# A minibinder for a Bacillales GNAT family acetyltransferase

The target is an acetyltransferase (GNAT) family protein from Bacillales.

Target sequence: MITINQVTDPQEIELLFEAYRAFYDQVPTEAARQFLHDRITQGESVALVMKDSGMPIGFVQLYPVFSSLQCQKAFILNDMYMTAAYRNKGLGEQLLQEVFRFAKAQGACYVTLETMPTNAPAKALYKKVGMVADMMQHYTKTL

Starting binder: MEFEKLYEEFKEFGKKELKENGKTYAETAGEALEIFLKLRTGENQKALIETFEKFAEWLKENQ

Computed backbone of the complex, before any changes:
């Protein structure tokens, strides 16, 4: 049975988080597990875990932000990962729909994310679930 | 479960995927993750996670 729940114990998603980081060519470390633990337990992130009959198969991590124009909470969907065996089965759509339901229940006015312009499969999924590409430019200063 | 033996078995798996099958670190780590998830229980979770990290670190260094 597929379930989606808010993560309260970071250990539920530690394997998925390290695989997510490995997907982006990062080295698994205790520091990465500690980072995940601290974000969740200190209320700095909200994570949801998708399980198949109790087995973790995917997760998202949301970072709270605020809209000064709407004077409301919002979320950045910063991390999303699904194990390869569970991809292309409509489960990514199901996970995103639960993210939107959860965020709305938390009083958020929007959920935003970034993806590479060349990532056609991700863009197609986001459009399918009602997300709209915006026109904002992103500027970064490395410190 | 014998986690050192599991680690040694995954090192052999990793050598094969990297050298013989041309897989990347990320692809190989993802394949290993799916097996590790099937082995996971509440009781073995901590040791299993540490074993996966040890394997993935070795894999990254040997790609």
């Amino acid at each position: 049975m597929i379930t989606i729940n808010q993560v309260t114990d970071p250990q539920e998603i530690e394997l998925l988080f390290e695989a997510y980081r490995a997907f982006y060519d990062q080295v698994p470390t205790e520091a990465a597990r500690q980072f995940l633990h601290d974000r969740i337990t200190q209320g700095e992130s909200v994570a949801l875990v998708m399980k198949d009959s109790g087995m973790p198969i995917g997760f998202v991590q949301l970072y709270p932000v605020f809209s000064s124009l709407q004077c409301q909470k919002a979320f950045i969907l910063n991390d999303m990962y699904m194990t390869a065996a569970y991809r292309n089965k409509g489960l990514g759509e199901q996970l995103l729909q639960e993210v939107f339901r959860f965020a709305k229940a938390q009083g958020a006015c929007y959920v935003t994310l970034e993806t590479m312009p060349t990532n056609a499969p991700a863009k197609a999924l986001y459009k399918k679930v009602g997300m709209v590409a915006d026109m904002m430019q992103h500027y970064t200063k490395t410190l | 479960m014998e986690f050192e033996k599991l680690y040694e078995e995954f090192k052999e798996f990793g050598k094969k995927e990297l050298k013989e099958n041309g897989k990347t670190y990320a692809e190989t780590a993802g394949e290993a993750l799916e097996i590790f998830l099937k082995l996971r229980t509440g009781e073995n979770q901590k040791a299993l996670i540490e074993t996966f990290e040890k394997f993935a670190e070795w894999l990254k260094e040997n790609q």

Every structure described here, and every gain, loss or lack of change in binding, is a computational estimate rather than a measurement.

## The binder's second and third helices

The first candidate, G30D, is predicted to leave binding about the same. Glycine 30, in the binder's helix 2, only grazes the target's Y81. Aspartate hydrogen-bonds to that tyrosine and forms a salt bridge with the target's R87. Meanwhile, binder K60 loses its hydrogen bond to the backbone of target D25, which may offset the gain. The starting design remains the incumbent, the design on which each new candidate is built and against which it is judged.

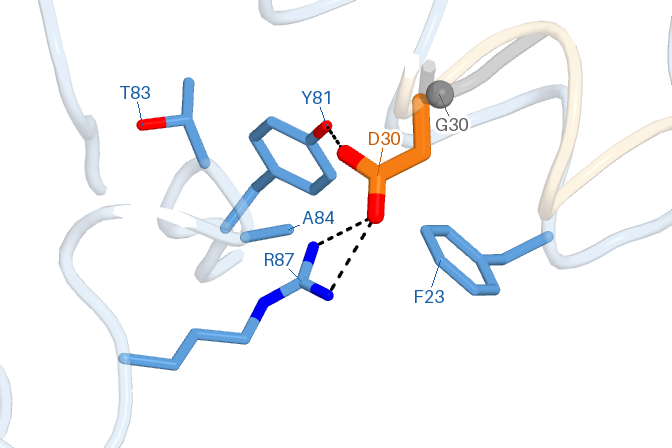
G30D beside target F23, Y81 and R87, with the old side chain in gray, the new one in orange and target residues in blue. These views use one predicted model apiece and draw its polar contacts as dashes; the text goes by what most predictions agree on, which may be fewer bonds.

E53D, in helix 3, is predicted to be harmless but no help. The glutamate lies against the target's E18, P28 and R33, in a mixed electrostatic setting: it pairs with R33 but sits close to the like-charged E18. Aspartate keeps the charge on a shorter side chain. This candidate cannot be placed reliably on the target, so its contacts are unknown, and E53 stays.

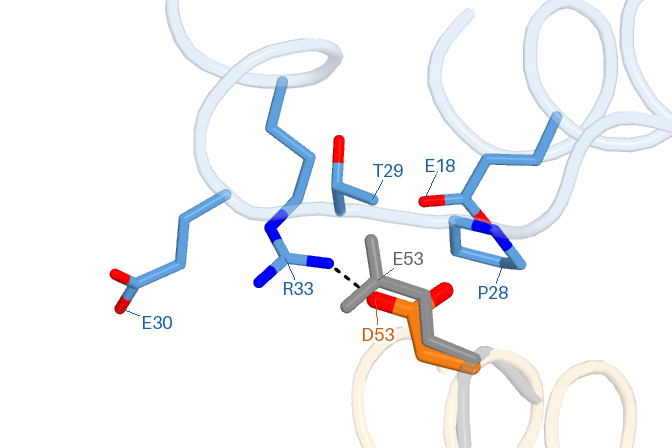
E53D with target E18, P28 and R33.

With E50W, predicted binding is weaker. Binder E50, also in helix 3, makes only glancing contact with the target's R33. Tryptophan removes a negative charge near that arginine and adds a bulky ring. Either could be costly, but the modelled pose is too uncertain to tell, and the substitution is dropped.

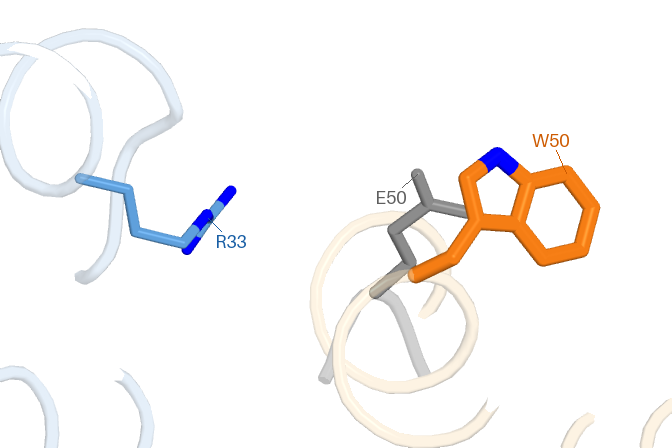
E50W next to target R33.

Y25R is predicted to impair binding. In helix 2, the tyrosine rests on the target's A22 and hydrogen-bonds to the backbone of its Q26. Arginine can donate hydrogen bonds too, but a flexible, charged chain is probably a poor replacement for a rigid ring here. No dependable pose is available to check that inference. The incumbent keeps Y25.

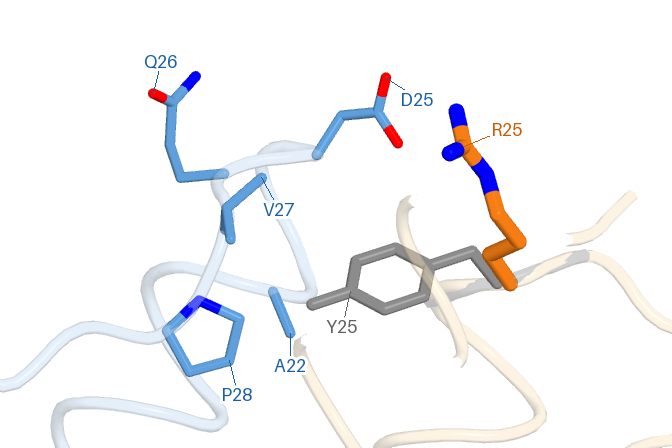
Y25R, with the variant laid onto the earlier design's pose, near target A22, D25, Q26, V27 and P28.

## Helix 3 and the target's V27–P28 loop

E57I is predicted to improve binding greatly. The binder's glutamate lay against target V27, while the isoleucine settles on the neighboring P28. Both target side chains are nonpolar, so a branched hydrocarbon plausibly suits this loop better than a carboxylate, which is costly to shield from water.

The rest of the interface shifts as well. Binder Y25, L33 and L37 gain contact with target Q26, L16 and P56, respectively. Binder A26 and I49 lose touch with target F23 and R33, and binder Q45 gives up its hydrogen bond to the backbone of target Q11. This candidate becomes the incumbent.

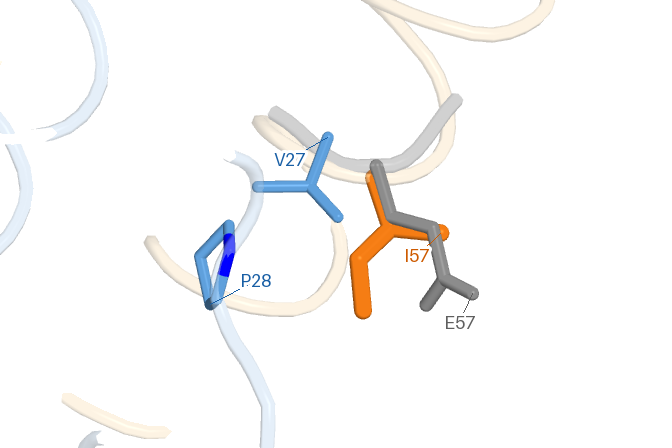
E57I at target V27 and P28.

The predicted effect of E53I, one helical turn away, is negative. In the incumbent, E53 touches the target's P28 and lies near its acidic E14 and E18. Isoleucine removes that repulsion and contacts both P28 and R33 of the target. Binder I57 also reaches target V27, though binder Y25 loses side-chain contact with target Q26. These mostly reasonable changes do not explain the outcome. E53 is retained.

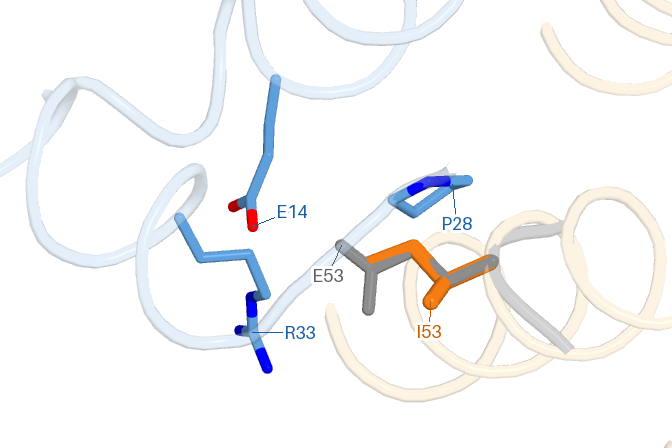
E53I among target E14, P28 and R33.

## Around the target's Y81, Q11 and Q26

G30D returns, now alongside I57, and is predicted to be helpful. Where glycine hardly reached the target's Y81, aspartate again hydrogen-bonds to it and pairs with R87, and this time it also leans on the target's F23. Binder A26 gains contact with target A22 and F23, while binder Y25 and E34 lose contact with target D25 and T83, respectively.

A short acidic side chain is a natural partner for a tyrosine hydroxyl and an arginine. Yet the same polar bonds brought no predicted benefit in the starting design, so their value seems to depend on how the rest of the binder sits. D30 joins the incumbent.

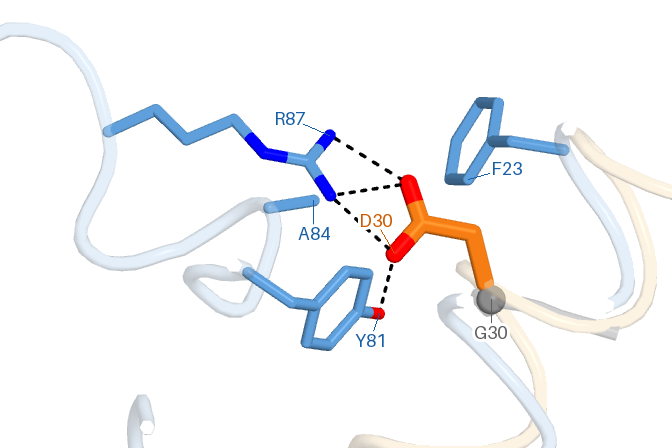
G30D with target F23, Y81, A84 and R87.

Q45M makes no appreciable difference to predicted binding. At this helix 3 position, glutamine and methionine both lie against the target's Q11, suggesting that a side chain of similar length can serve whether or not it is polar. Binder R40 picks up contacts with target M55 and P56 and a hydrogen bond to the backbone of target G54, with no net benefit. Q45 stays.

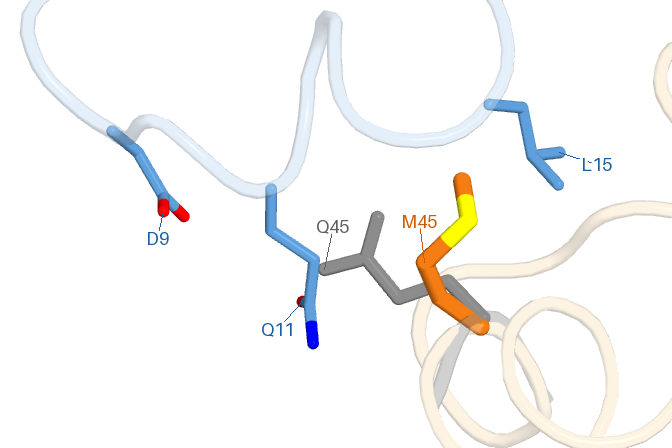
Q45M near target D9, Q11 and L15.

Y25F is predicted to destabilize the complex. The incumbent's tyrosine contacts the target's A22, Q26 and V27 and hydrogen-bonds to the Q26 backbone. Phenylalanine still contacts A22 and Q26 and adds D25, but it loses V27 and, lacking a hydroxyl, the hydrogen bond. Taken with Y25R, this suggests that the site prefers a ring and a hydroxyl together. The tyrosine is kept.

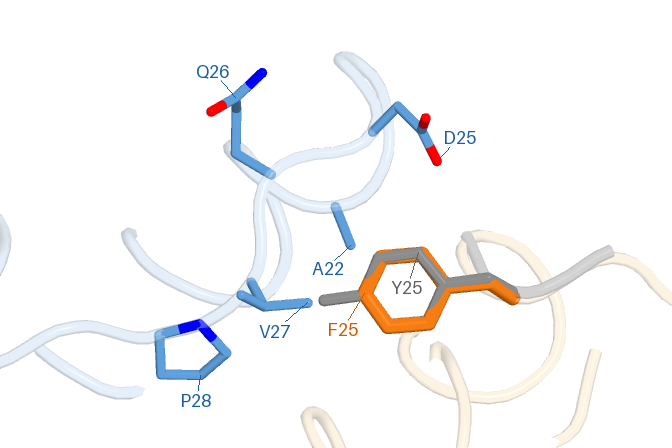
Y25F against target A22, D25, Q26, V27 and P28.

## Near the target's L15, P28 and P56

The pair F36M+E53Y is predicted to be harmful. Binder F36, in helix 2, only brushes the target's L15, and methionine makes no lasting contact at all. At position 53, tyrosine removes the charge near target E14 and E18, keeps contact with P28 and extends to E18 and R33.

Elsewhere, binder E50 forms a salt bridge with target R33, and binder R40 engages target G54 and P56. However, binder L37 loses target L15, and binder Y25 loses target V27. Those losses may outweigh the gains, but neither substitution can be singled out as the cause. Both are discarded.

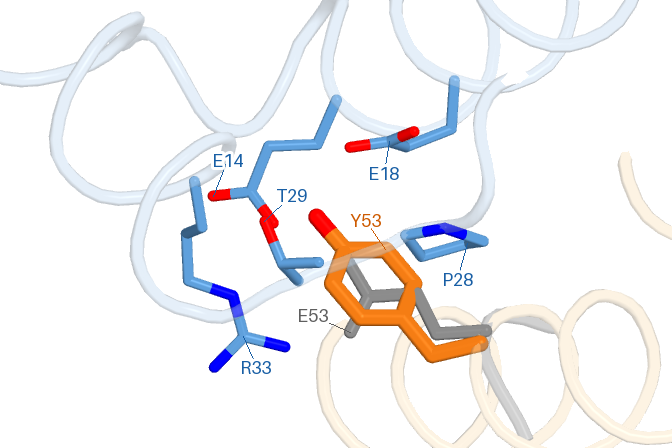
E53Y with target E14, E18, P28 and R33.

Predicted binding is stronger with R40N. The arginine, in the loop between the binder's helices 2 and 3, makes only fleeting contact with the target's Q11, E12, L15 and P56. Asparagine has no persistent target contact, and binder L33 loses touch with target A19, so the contacts do not account for the gain. One possibility is that asparagine, which is common in turns, suits the binder's own loop better. N40 is carried forward.

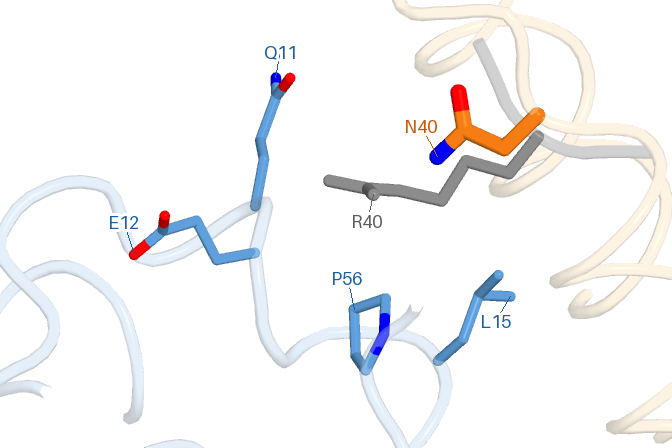
R40N near target Q11, E12, L15 and P56.

L48K+A56V, both in helix 3, is predicted to impair binding. Leucine and lysine at position 48 each only skim the target's L15, while alanine and valine at position 56 each meet its P28. Binder E34, L37 and E53 gain contact with target A85, L16 and E18, respectively, but L37 loses target L15 and binder Y25 draws away from target Q26 and V27.

Lysine brings a charge near a nonpolar surface, and valine favors helices less than alanine does without reaching any new partner here. Either could contribute, and the incumbent is unchanged.

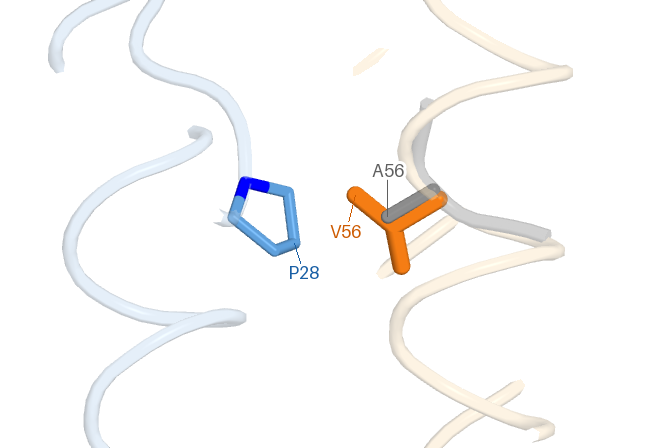
A56V beside target P28.

L37I is predicted to destabilize the complex severely. From helix 2, the leucine spans the target's L15, M55 and P56, whereas isoleucine holds only M55. Scattered gains, such as binder L33 returning to target A19, come with losses for binder Y25 and A26 at target V27 and A22. Leucine and isoleucine have the same atoms, but isoleucine branches closer to the backbone, so shape probably matters here as well as hydrophobicity. L37 stays.

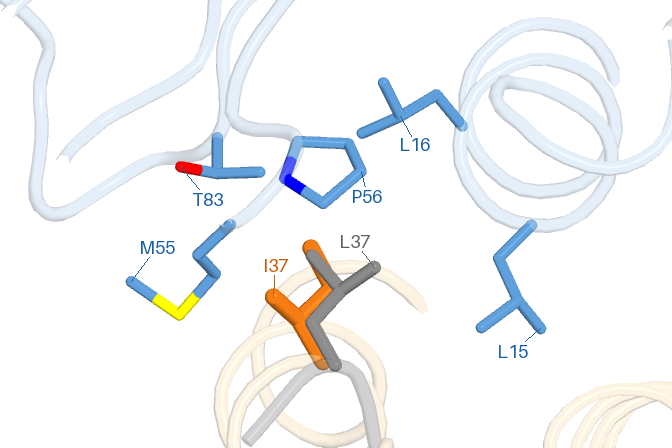
L37I with target L15, L16, M55 and P56.

## The C-terminal half of helix 3

For E53I+A56L, the predicted effect is positive. As before, isoleucine 53 removes the negative charge near the target's E14 and E18 and contacts its P28 and R33. Alanine 56 met only P28, while leucine also reaches E18. With I57, the binder now surrounds the target's proline with large aliphatic side chains.

In helix 2, binder E34 gains a hydrogen bond to the backbone of target A84, and binder Y25 trades target V27 for D25. Binder L33 regains target A19, while binder A26 and D30 lose target A22 and F23, respectively.

E53I alone was predicted to be harmful, so it is tempting to credit L56. But that test preceded D30 and N40, and A56L is never tested alone. The gain belongs to the pair, and both enter the incumbent.

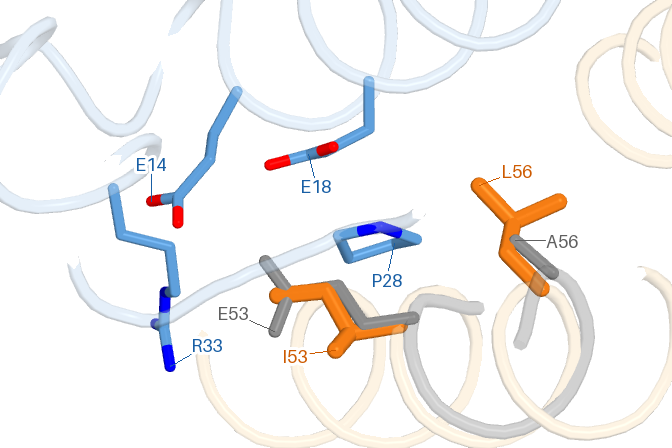
E53I+A56L around target E14, E18, P28 and R33.

L56A+I57E restores the starting residues at both positions, and predicted binding is far weaker. In the incumbent, L56 covers the target's E18 and P28, and I57 covers its V27 and P28. The candidate shrinks one side chain and charges the other, and its placement on the target becomes uncertain. The result fits a need for nonpolar cover over this loop, though it cannot apportion the loss between the two positions. L56 and I57 remain.

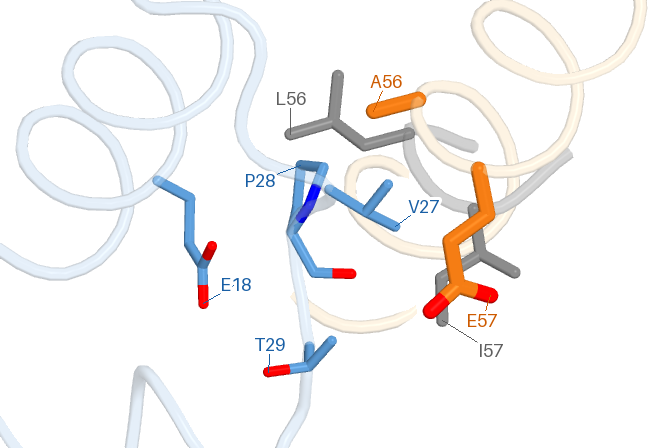
L56A+I57E near target E18, V27 and P28.

## The binder's first helix

F13L is predicted to be harmless, with no gain either. Neither phenylalanine nor leucine at this helix 1 position makes lasting contact with the target, so exchanging one nonpolar residue for the other plausibly matters little to the interface. F13 is kept.

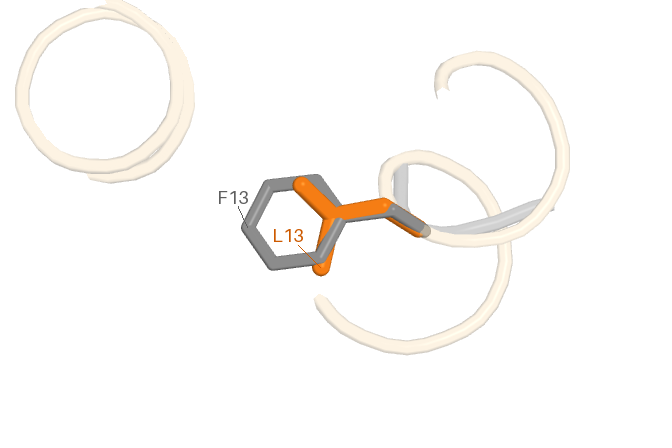
F13L, with no target residue close enough to be drawn.

## What the predictions favor

The best design overall carries G30D+R40N+E53I+A56L+E57I. It is predicted to bind far more strongly than the starting design, and its interface is modelled with confidence.

Final binder: MEFEKLYEEFKEFGKKELKENGKTYAETADEALEIFLKLNTGENQKALIETFIKFLIWLKENQ

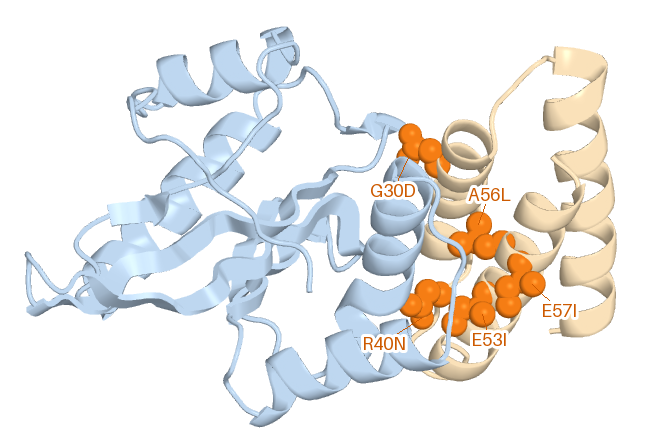
The whole final complex, with the target in pale blue, the binder in pale orange and side chains that differ from the start as orange spheres.

The predictions favor nonpolar cover for the target's V27–P28 loop. Isoleucine at binder position 57 gives the largest predicted gain, and I53 with L56 extends the patch toward the target's R33 and E18. Around it, binder E50 and K60 form salt bridges with target R33 and D25, while binder I49 and F52 rest on target L15.

On helix 2, the predictions favor precise shapes and polar partners. Position 25 suits tyrosine, with its ring on target A22 and a hydrogen bond to the Q26 backbone. Position 30 suits aspartate, facing target Y81 and R87, at least once I57 is present. Position 37 suits leucine, spanning target L15, M55 and P56. Binder L33 adds nonpolar contact around target L15 and A19, and binder E34 hydrogen-bonds to the backbone of target A84 and A85, though neither is varied. In the binder's loop, asparagine is favored over arginine at position 40, while positions 13 and 45 tolerate the substitutions tried.

The predictions argue against glutamate at 57, isoleucine at 37, arginine or phenylalanine at 25, and tryptophan at 50. They also caution against making position 53 hydrophobic on its own: isoleucine is favored there only in the design that also has L56.